The target is a bacterial iron-sulfur cluster carrier protein.

Target sequence: MNTDTINEALKSIKYPGFSRDIVSFGLIKGVDFADGVATVSMAITTADPRVPTQLKADVENTLLALDGVDNTEVRVTVSTPKTPPGGSPSSGNVTGPAQQAMKGVKHIIAVASGKGGVGKSTFAVNLACAFEKLLRSESGDARVGIMDCDIYGPSVPMMMGVSSRPEVNGESLVPVENFGIKMMSMGLLIDESTPVVWRGPMVMKTIQQFAANVAWGDLDVLVVDLPPGTGDAQLSLVQTLPLDGAVIVTTPQLVAVSVARRGATMFEKVNVPLLGVAENMSYLLGKDGEQQYIFGQGGGEHTAEALETSFLGQIPLDPVIREGGDRGIPAMISYPEGNVAQSFTKMAESVMAKLK

Starting binder sequence: MSKLQEFMANFFEKVFIEKVLEFGPPAGPLIELVRSFIDRLRRNPDRLFERLIEFARALDEAEEEGDFDELYERFGRR

Predicted starting complex, target first:
Amino acid sequence: MNTDTINEALKSIKYPGFSRDIVSFGLIKGVDFADGVATVSMAITTADPRVPTQLKADVENTLLALDGVDNTEVRVTVSTPKTPPGGSPSSGNVTGPAQQAMKGVKHIIAVASGKGGVGKSTFAVNLACAFEKLLRSESGDARVGIMDCDIYGPSVPMMMGVSSRPEVNGESLVPVENFGIKMMSMGLLIDESTPVVWRGPMVMKTIQQFAANVAWGDLDVLVVDLPPGTGDAQLSLVQTLPLDGAVIVTTPQLVAVSVARRGATMFEKVNVPLLGVAENMSYLLGKDGEQQYIFGQGGGEHTAEALETSFLGQIPLDPVIREGGDRGIPAMISYPEGNVAQSFTKMAESVMAKLK
Amino acid sequence: MSKLQEFMANFFEKVFIEKVLEFGPPAGPLIELVRSFIDRLRRNPDRLFERLIEFARALDEAEEEGDFDELYERFGRR
């Protein structure tokens, strides 16, 4: 009789409610055998007092059935499950950690789409730049932020020319800043050499709690670039954010109405008003100022009408927008007097007028 | 270990424990698994963010399948 035989016997004992044995769970902290006595030390973390009692009895009975074991000594250390300090994250529209963290933000605006591939993150970045320009022209001081919740498309940090890691202040992340805009993204935490595809329910849970850990301070406007789509995961995220309004980004195709309606339904469920519909990639601007509607026409205006909200206008398909994303300098910054910048400025004015 | 790495370890520990508490009665062993995994990351933070994401994905898979054995195979030593 030796400790290896005792360990093999212990592998026959399942944790209550699992198909996995107590040895594989790592509950066995020590095994000894001397003078016909098998000694087992266990550590069990549970809130159910019946579990340690059952496991102790199972271990005693299993060991006593072994040849050469006359008695057992089973030592059990029981702990209750511990939760991190600070409690659970908020869910729903009740005051929660994200609302507390964003307490100093006057206006929190979601940028959403019903699907990917509509240029939503590029739109959000340029809209934030337009808000900063607008507010700075009014008062000489503008406090604008952008929170990147869309980690599957082009990253907000890349578009804003930022690769620096955020600093930590206590239990909060300090937003990084470029072009006069504070920003935070899970993308700033990722090692550029990390080839990780991160999908699934944990992504949304992490984003929800991440929002509560950013030290935004006082802002006039925070733009929240939401993940694309309108499923239950997106609904859960918007329920935790103290949104003051939403902008739906769509394309010129007429079939986009049904996709955008799902976004509107999501915001209605959480009592977030639609501030309007923005049509991206609306037309190609020719050399003579001619507008060429190569992707169709009227979809954004039809969508706004169907949703009974404002049509905020059109954003042309312009190489300057793609160039800005590739080089990390938004079109609003590179070409502040160009046609693209004029379009975003007009939209920012319309949105701010609705926020009062 | 940097301040950012320490933040990430502490932050994800909270996220994982809150998720595991949603699983109900088997939460005790899973909480111990989370804490043990995070403690190993604190001692050796090489590839810290990648390893955190791998654990997060494994939790999603285990929840979807209703089977935590593979989670323990991958992360449950020591």

Every structure and every verdict on binding here comes from prediction, not measurement.

## Candidate 1: helices 2 and 3

Pro29Ile/Phe49Trp/Arg57Gln is superior to the starting binder by the score. In helix 2, Ile29 keeps proline's contacts with target Tyr15 and Phe25 and adds Phe18, a good match of branched hydrocarbon to aromatic rings. In helix 3, the larger Trp49 retains target Met186 and Ile190 while reaching Ile151 and Trp198. Where Arg57 only grazes the surface, Gln57 rests against target Trp198 and hydrogen-bonds to the Arg199 backbone. Any of the three edits may contribute, and all pass into the current lead.

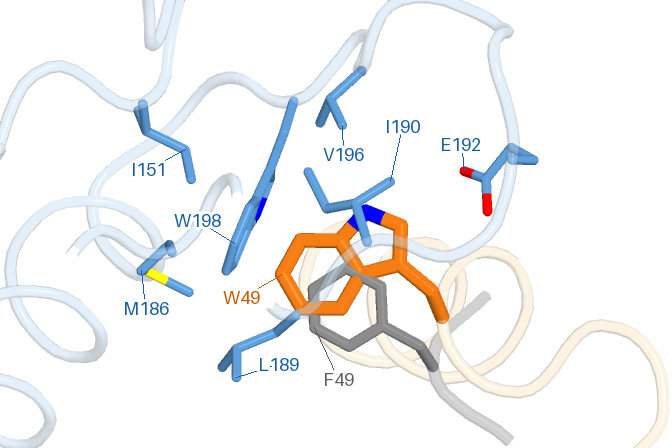
Phe49Trp near target Ile151, Met186, Ile190 and Trp198, with the old side chain gray, the new one orange and target residues blue. Dashes in these pictures mark polar contacts in a single prediction; only those that persist from model to model count as bonds in the text.

## Candidate 2: two glutamates

With Lys19Glu/Gly28Glu, the modelled interaction gets weaker. Glu19 in helix 1 keeps lysine's contacts with target Met202 and Lys205 and forms a salt bridge to the latter. Glu28 in helix 2 meets target Thr45, which glycine scarcely reaches. These gains do not explain the result, although stripping water from two carboxylates may be costly. Neither edit is kept.

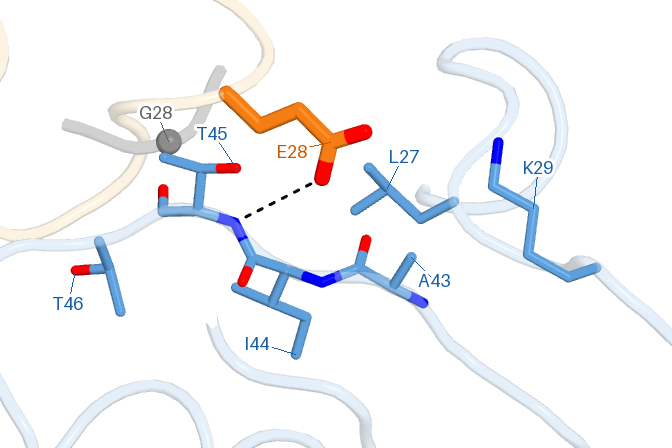
Gly28Glu beside target Ile44, Thr45 and Thr46.

## Candidate 3: helices 1 and 3

Leu4Tyr/Phe7Met/Asp60Asn is inferior to the current lead by the score. In helix 1, Tyr4 adds target Val168 and a hydrogen bond to the Pro166 backbone, but Met7 loses the phenyl ring's contacts with target Glu171, Ser172 and Asn213. In helix 3, Asn60 gives up aspartate's hydrogen bond to the backbone of target Met202. The losses plausibly outweigh the gains, and the edits are dropped.

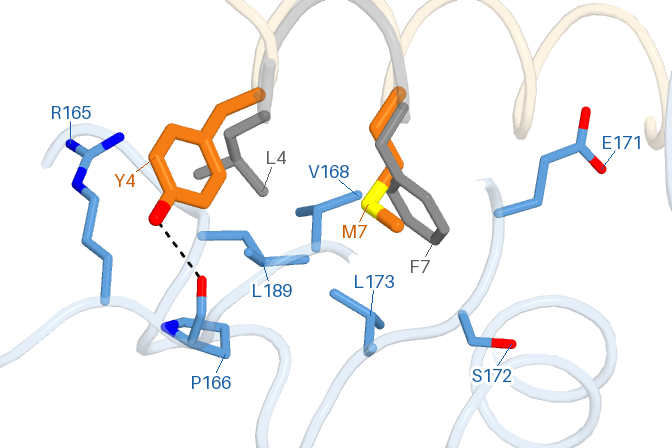
Leu4Tyr/Phe7Met among target Pro166, Val168, Glu171 and Leu173.

## Candidate 4: two amides

Leu4Gln/Glu18Asn makes the modelled interaction stronger. Gln4 exchanges leucine's packing against target Arg165, Pro166 and Leu189 for a hydrogen bond to the Pro166 backbone. Further along helix 1, Asn18 lies against target Pro84 instead of bonding to Gln209. Amides may suit these target loops, but the two effects cannot be separated. Both edits join the current lead.

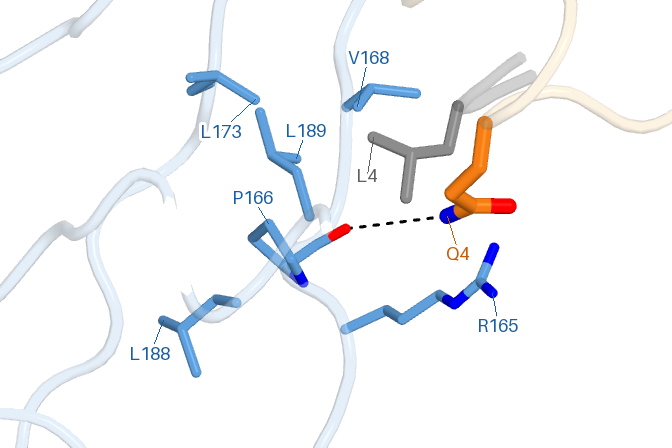
Leu4Gln beside target Arg165, Pro166 and Leu189.

## Candidate 5: positions 3 and 56

By the score, Lys3Leu/Ala56Ile is inferior, and it is set aside. Position 3 in helix 1 only brushes target Val168 with either side chain. Ile56 in helix 3 meets the same target residues as alanine, Trp198 and Met202. Its extra bulk finds no new partner and may crowd a close fit.

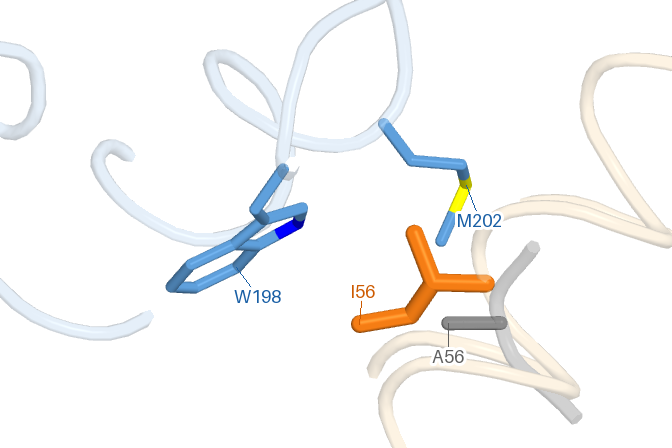
Ala56Ile against target Trp198 and Met202.

## Candidate 6: positions 21, 56 and 57

The modelled interaction weakens with Leu21Gln/Ala56Val/Gln57Thr. The binder shifts, and position 21 in helix 1 moves from target Thr83 to Pro84. Val56 still meets target Trp198 and Met202, while Thr57 loses glutamine's faint contact with target Val197 and Trp198. Branching at position 56 is again a suspect, though it is not isolated. The current lead stands.

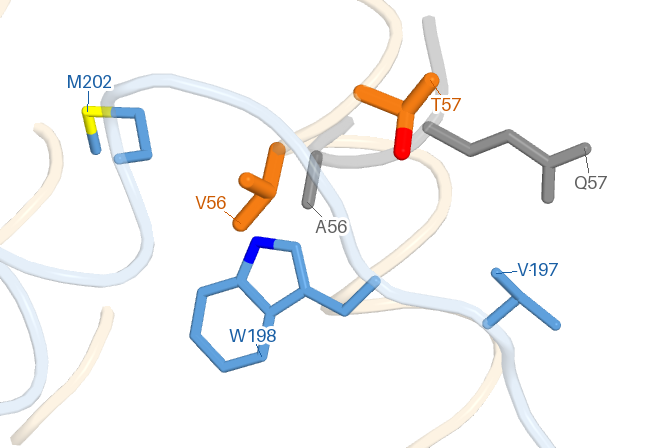
Ala56Val/Gln57Thr near target Val197, Trp198 and Met202.

## Candidate 7: a shorter acid

Glu50Asp leaves the modelled interaction essentially unchanged. This helix 3 position stays against target Thr194, and aspartate adds a hydrogen bond to it. Such a bond may simply replace one to water, with little net benefit. Glu50 is retained.

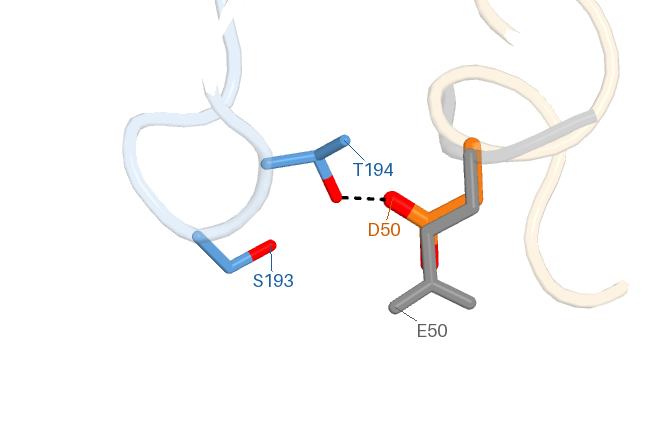
Glu50Asp beside target Ser193 and Thr194.

## Candidate 8: positions 11, 25 and 29

Phe11Leu/Pro25Ile/Ile29Glu is about level with the current lead by the score. In a shifted pose, the smaller Leu11 in helix 1 keeps target Gln209 and Phe210 but loses Thr206 and Asn213. Glu29 leaves the aromatic patch for a salt bridge with target Arg20, while binder loop residue 25 moves from target Pro16 and Arg50 onto Tyr15 and Phe18. One isoleucine may thus be standing in for the other. The edits are not adopted.

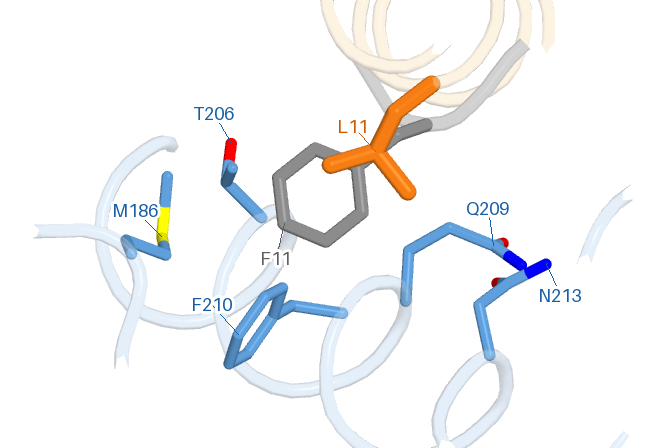
Phe11Leu near target Thr206, Gln209, Phe210 and Asn213.

## Candidate 9: position 18

Asn18Leu makes no appreciable difference to the score. Leucine keeps asparagine's contact with target Pro84 and adds Gly87 and Gln209. Among other changes, however, binder Lys14 loses its salt bridge to target Glu171, so gains and losses may cancel. Asn18 stays.

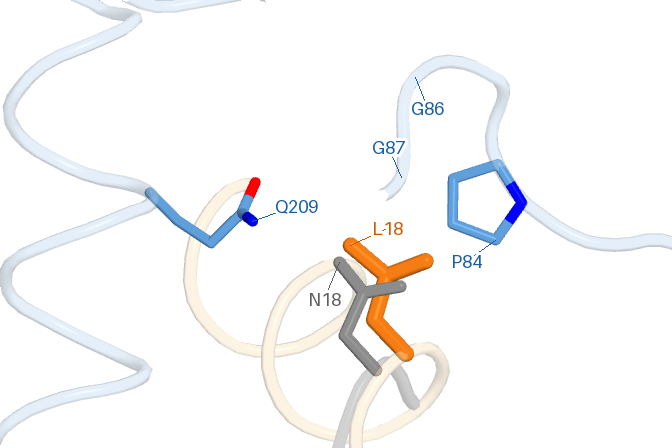
Asn18Leu near target Pro84, Gly87 and Gln209.

## Candidate 10: three helices

With Leu21Ile/Asp60Glu/Glu73Phe, the modelled interaction holds roughly steady. Ile21 draws away from target Thr83, and Phe73 in helix 4 forfeits a salt bridge to target Arg20. Glu60 preserves the hydrogen bond that aspartate now makes to the target Arg199 backbone, and its extra length reaches Trp198. Either acid seems acceptable there, but the current lead is unchanged.

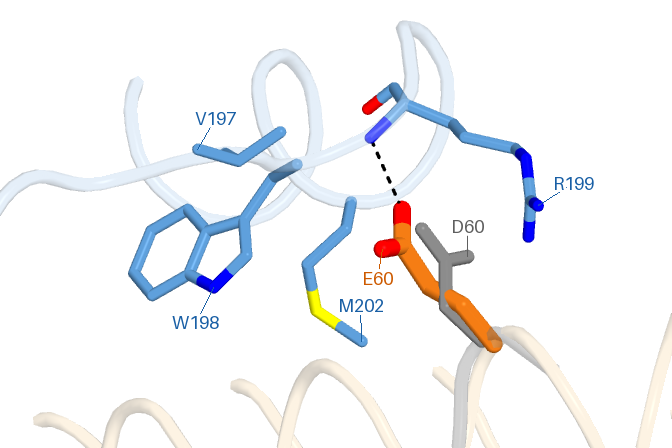
Asp60Glu beside target Trp198, Arg199 and Met202.

## Candidate 11: serine at position 50

Glu50Ser scores about the same as the current lead and is not kept. The short serine nearly loses glutamate's contact with target Thr194. Taken with Glu50Asp, this suggests that neither charge nor reach matters much here.

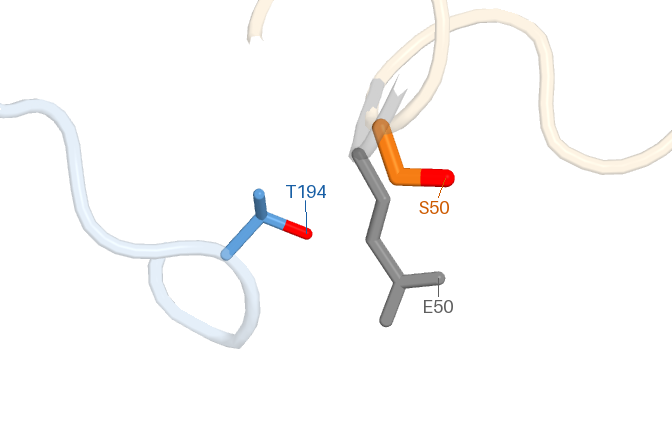
Glu50Ser beside target Thr194.

## Candidate 12: positions 4, 28 and 77

Gln4Val/Gly28His/Arg77Tyr is neither superior nor inferior by the score. The binder settles differently, and Val4 trades the hydrogen bond to target Pro166 for packing against Arg165 and Leu189. Binder His28 finds no lasting partner, and binder loop position 77 has none before or after. Position 4 appears to tolerate more than one kind of chemistry. None of the edits goes forward.

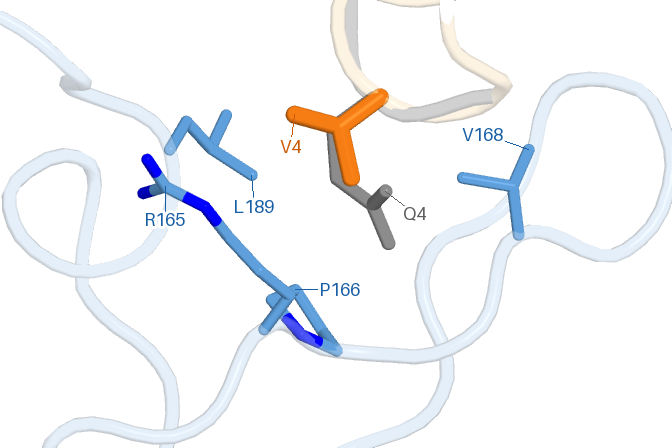
Gln4Val near target Arg165, Pro166 and Leu189, with the old binder superimposed on the new pose.

## Candidate 13: helices 3 and 4

Ala56Val/Tyr72Trp weakens the modelled interaction and is dropped. Trp72 in helix 4 meets target Arg20 and Phe25, as tyrosine does, whereas Val56 keeps target Met202 but loses Trp198. Each candidate with a β-branched residue at position 56 is inferior, which points to limited room or poorer helix formation. Each also carries other edits, so this remains an inference.

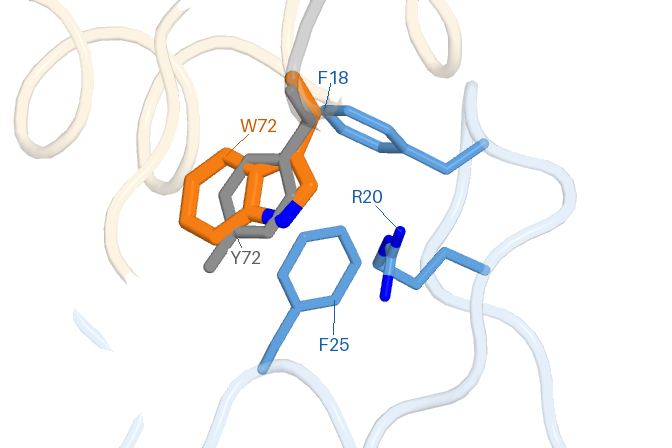
Tyr72Trp among target Phe18, Arg20 and Phe25.

## Candidate 14: a ring at position 19

Lys19Phe is superior by the score and enters the current lead. The ring keeps lysine's contacts with target Pro201 and Met202 and adds Lys205. It probably covers this largely nonpolar surface better, while removing a positive charge near the target's lysine. Binder Asp60 and Glu63 also gain salt bridges to target Arg199, so part of this single edit's benefit may be indirect.

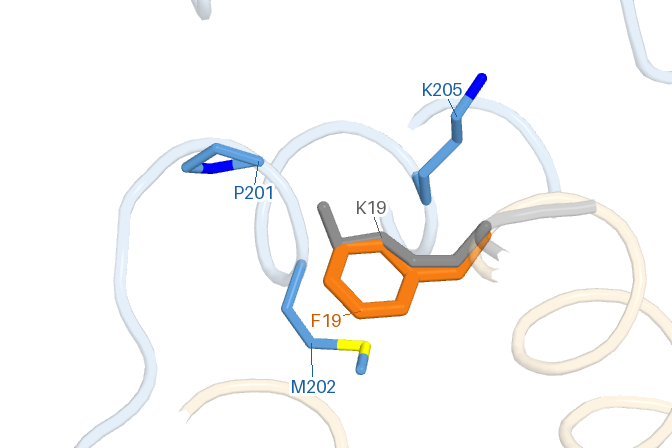
Lys19Phe against target Pro201, Met202 and Lys205.

## Candidate 15: position 69

The modelled interaction gets weaker with Asp69Val. In helix 4, aspartate hydrogen-bonds to the side chain of target Ser19 and the backbones of Ser19 and Arg20. Valine remains against target Phe18 and Ser19, but its side chain cannot accept hydrogen bonds, which is the likely reason for the decline. Asp69 is retained.

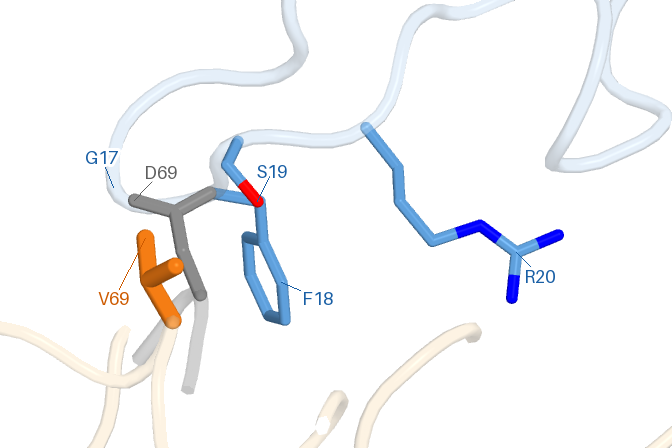
Asp69Val beside target Phe18, Ser19 and Arg20.

## Candidate 16: helices 2 and 4

Glu32Gln/Asp69Trp/Tyr72Glu is inferior by the score. Gln32 in helix 2 loses only a marginal contact with target Thr45. More telling, neither Trp69 nor Glu72 holds on to the target, so aspartate's hydrogen bonds disappear along with tyrosine's packing against target Arg20 and Phe25. Helix 4 appears to lose its anchor, and the edits are discarded.

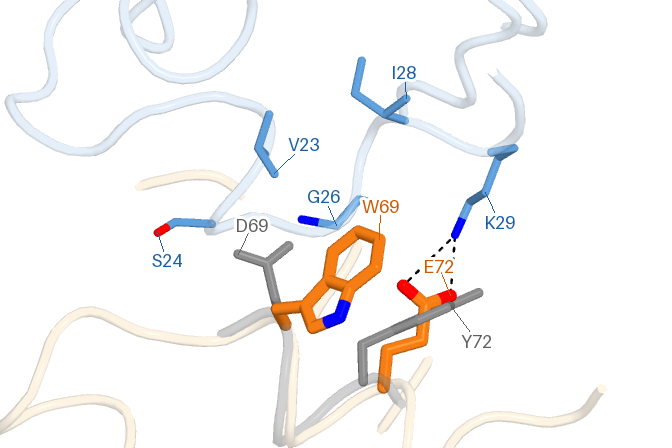
Asp69Trp/Tyr72Glu with target Val23, Ser24 and Gly26, the old binder superimposed on the new pose.

## The final design and the target's preferences

The best design is candidate 14, which carries Leu4Gln/Glu18Asn/Lys19Phe/Pro29Ile/Phe49Trp/Arg57Gln. It is far superior to the starting binder by the score, and its interface is predicted with confidence.

Final binder sequence: MSKQQEFMANFFEKVFINFVLEFGPPAGILIELVRSFIDRLRRNPDRLWERLIEFAQALDEAEEEGDFDELYERFGRR

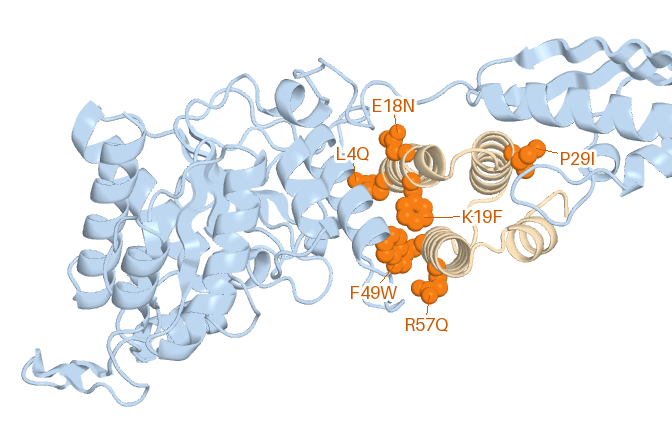
The final complex, with the target pale blue, the binder pale orange and side chains that differ from the start as orange spheres.

The predictions favor a hydrophobic face on binder helix 1. Phe7 lies against target Val168 and Leu173, while binder Phe11, Val15 and Phe19 follow the target helix from Pro201 to Asn213, with Phe19 supported by an edit made alone. They also favor binder Ile29 at the target's aromatic patch, Trp49 beside target Ile190, and amides at binder positions 4, 18 and 57, although these are supported only in combination.

For polar contacts, the predictions favor binder Asp69 bonded to target Ser19 and Arg20, backed by a ring at binder position 72, and probably an acid at binder position 60 near target Arg199. Binder position 50 accepts glutamate, aspartate or serine. The edits to avoid are hydrophobic replacements for Asp69 and, less certainly, β-branched replacements for Ala56, whose methyl group seems sufficient against target Trp198 and Met202.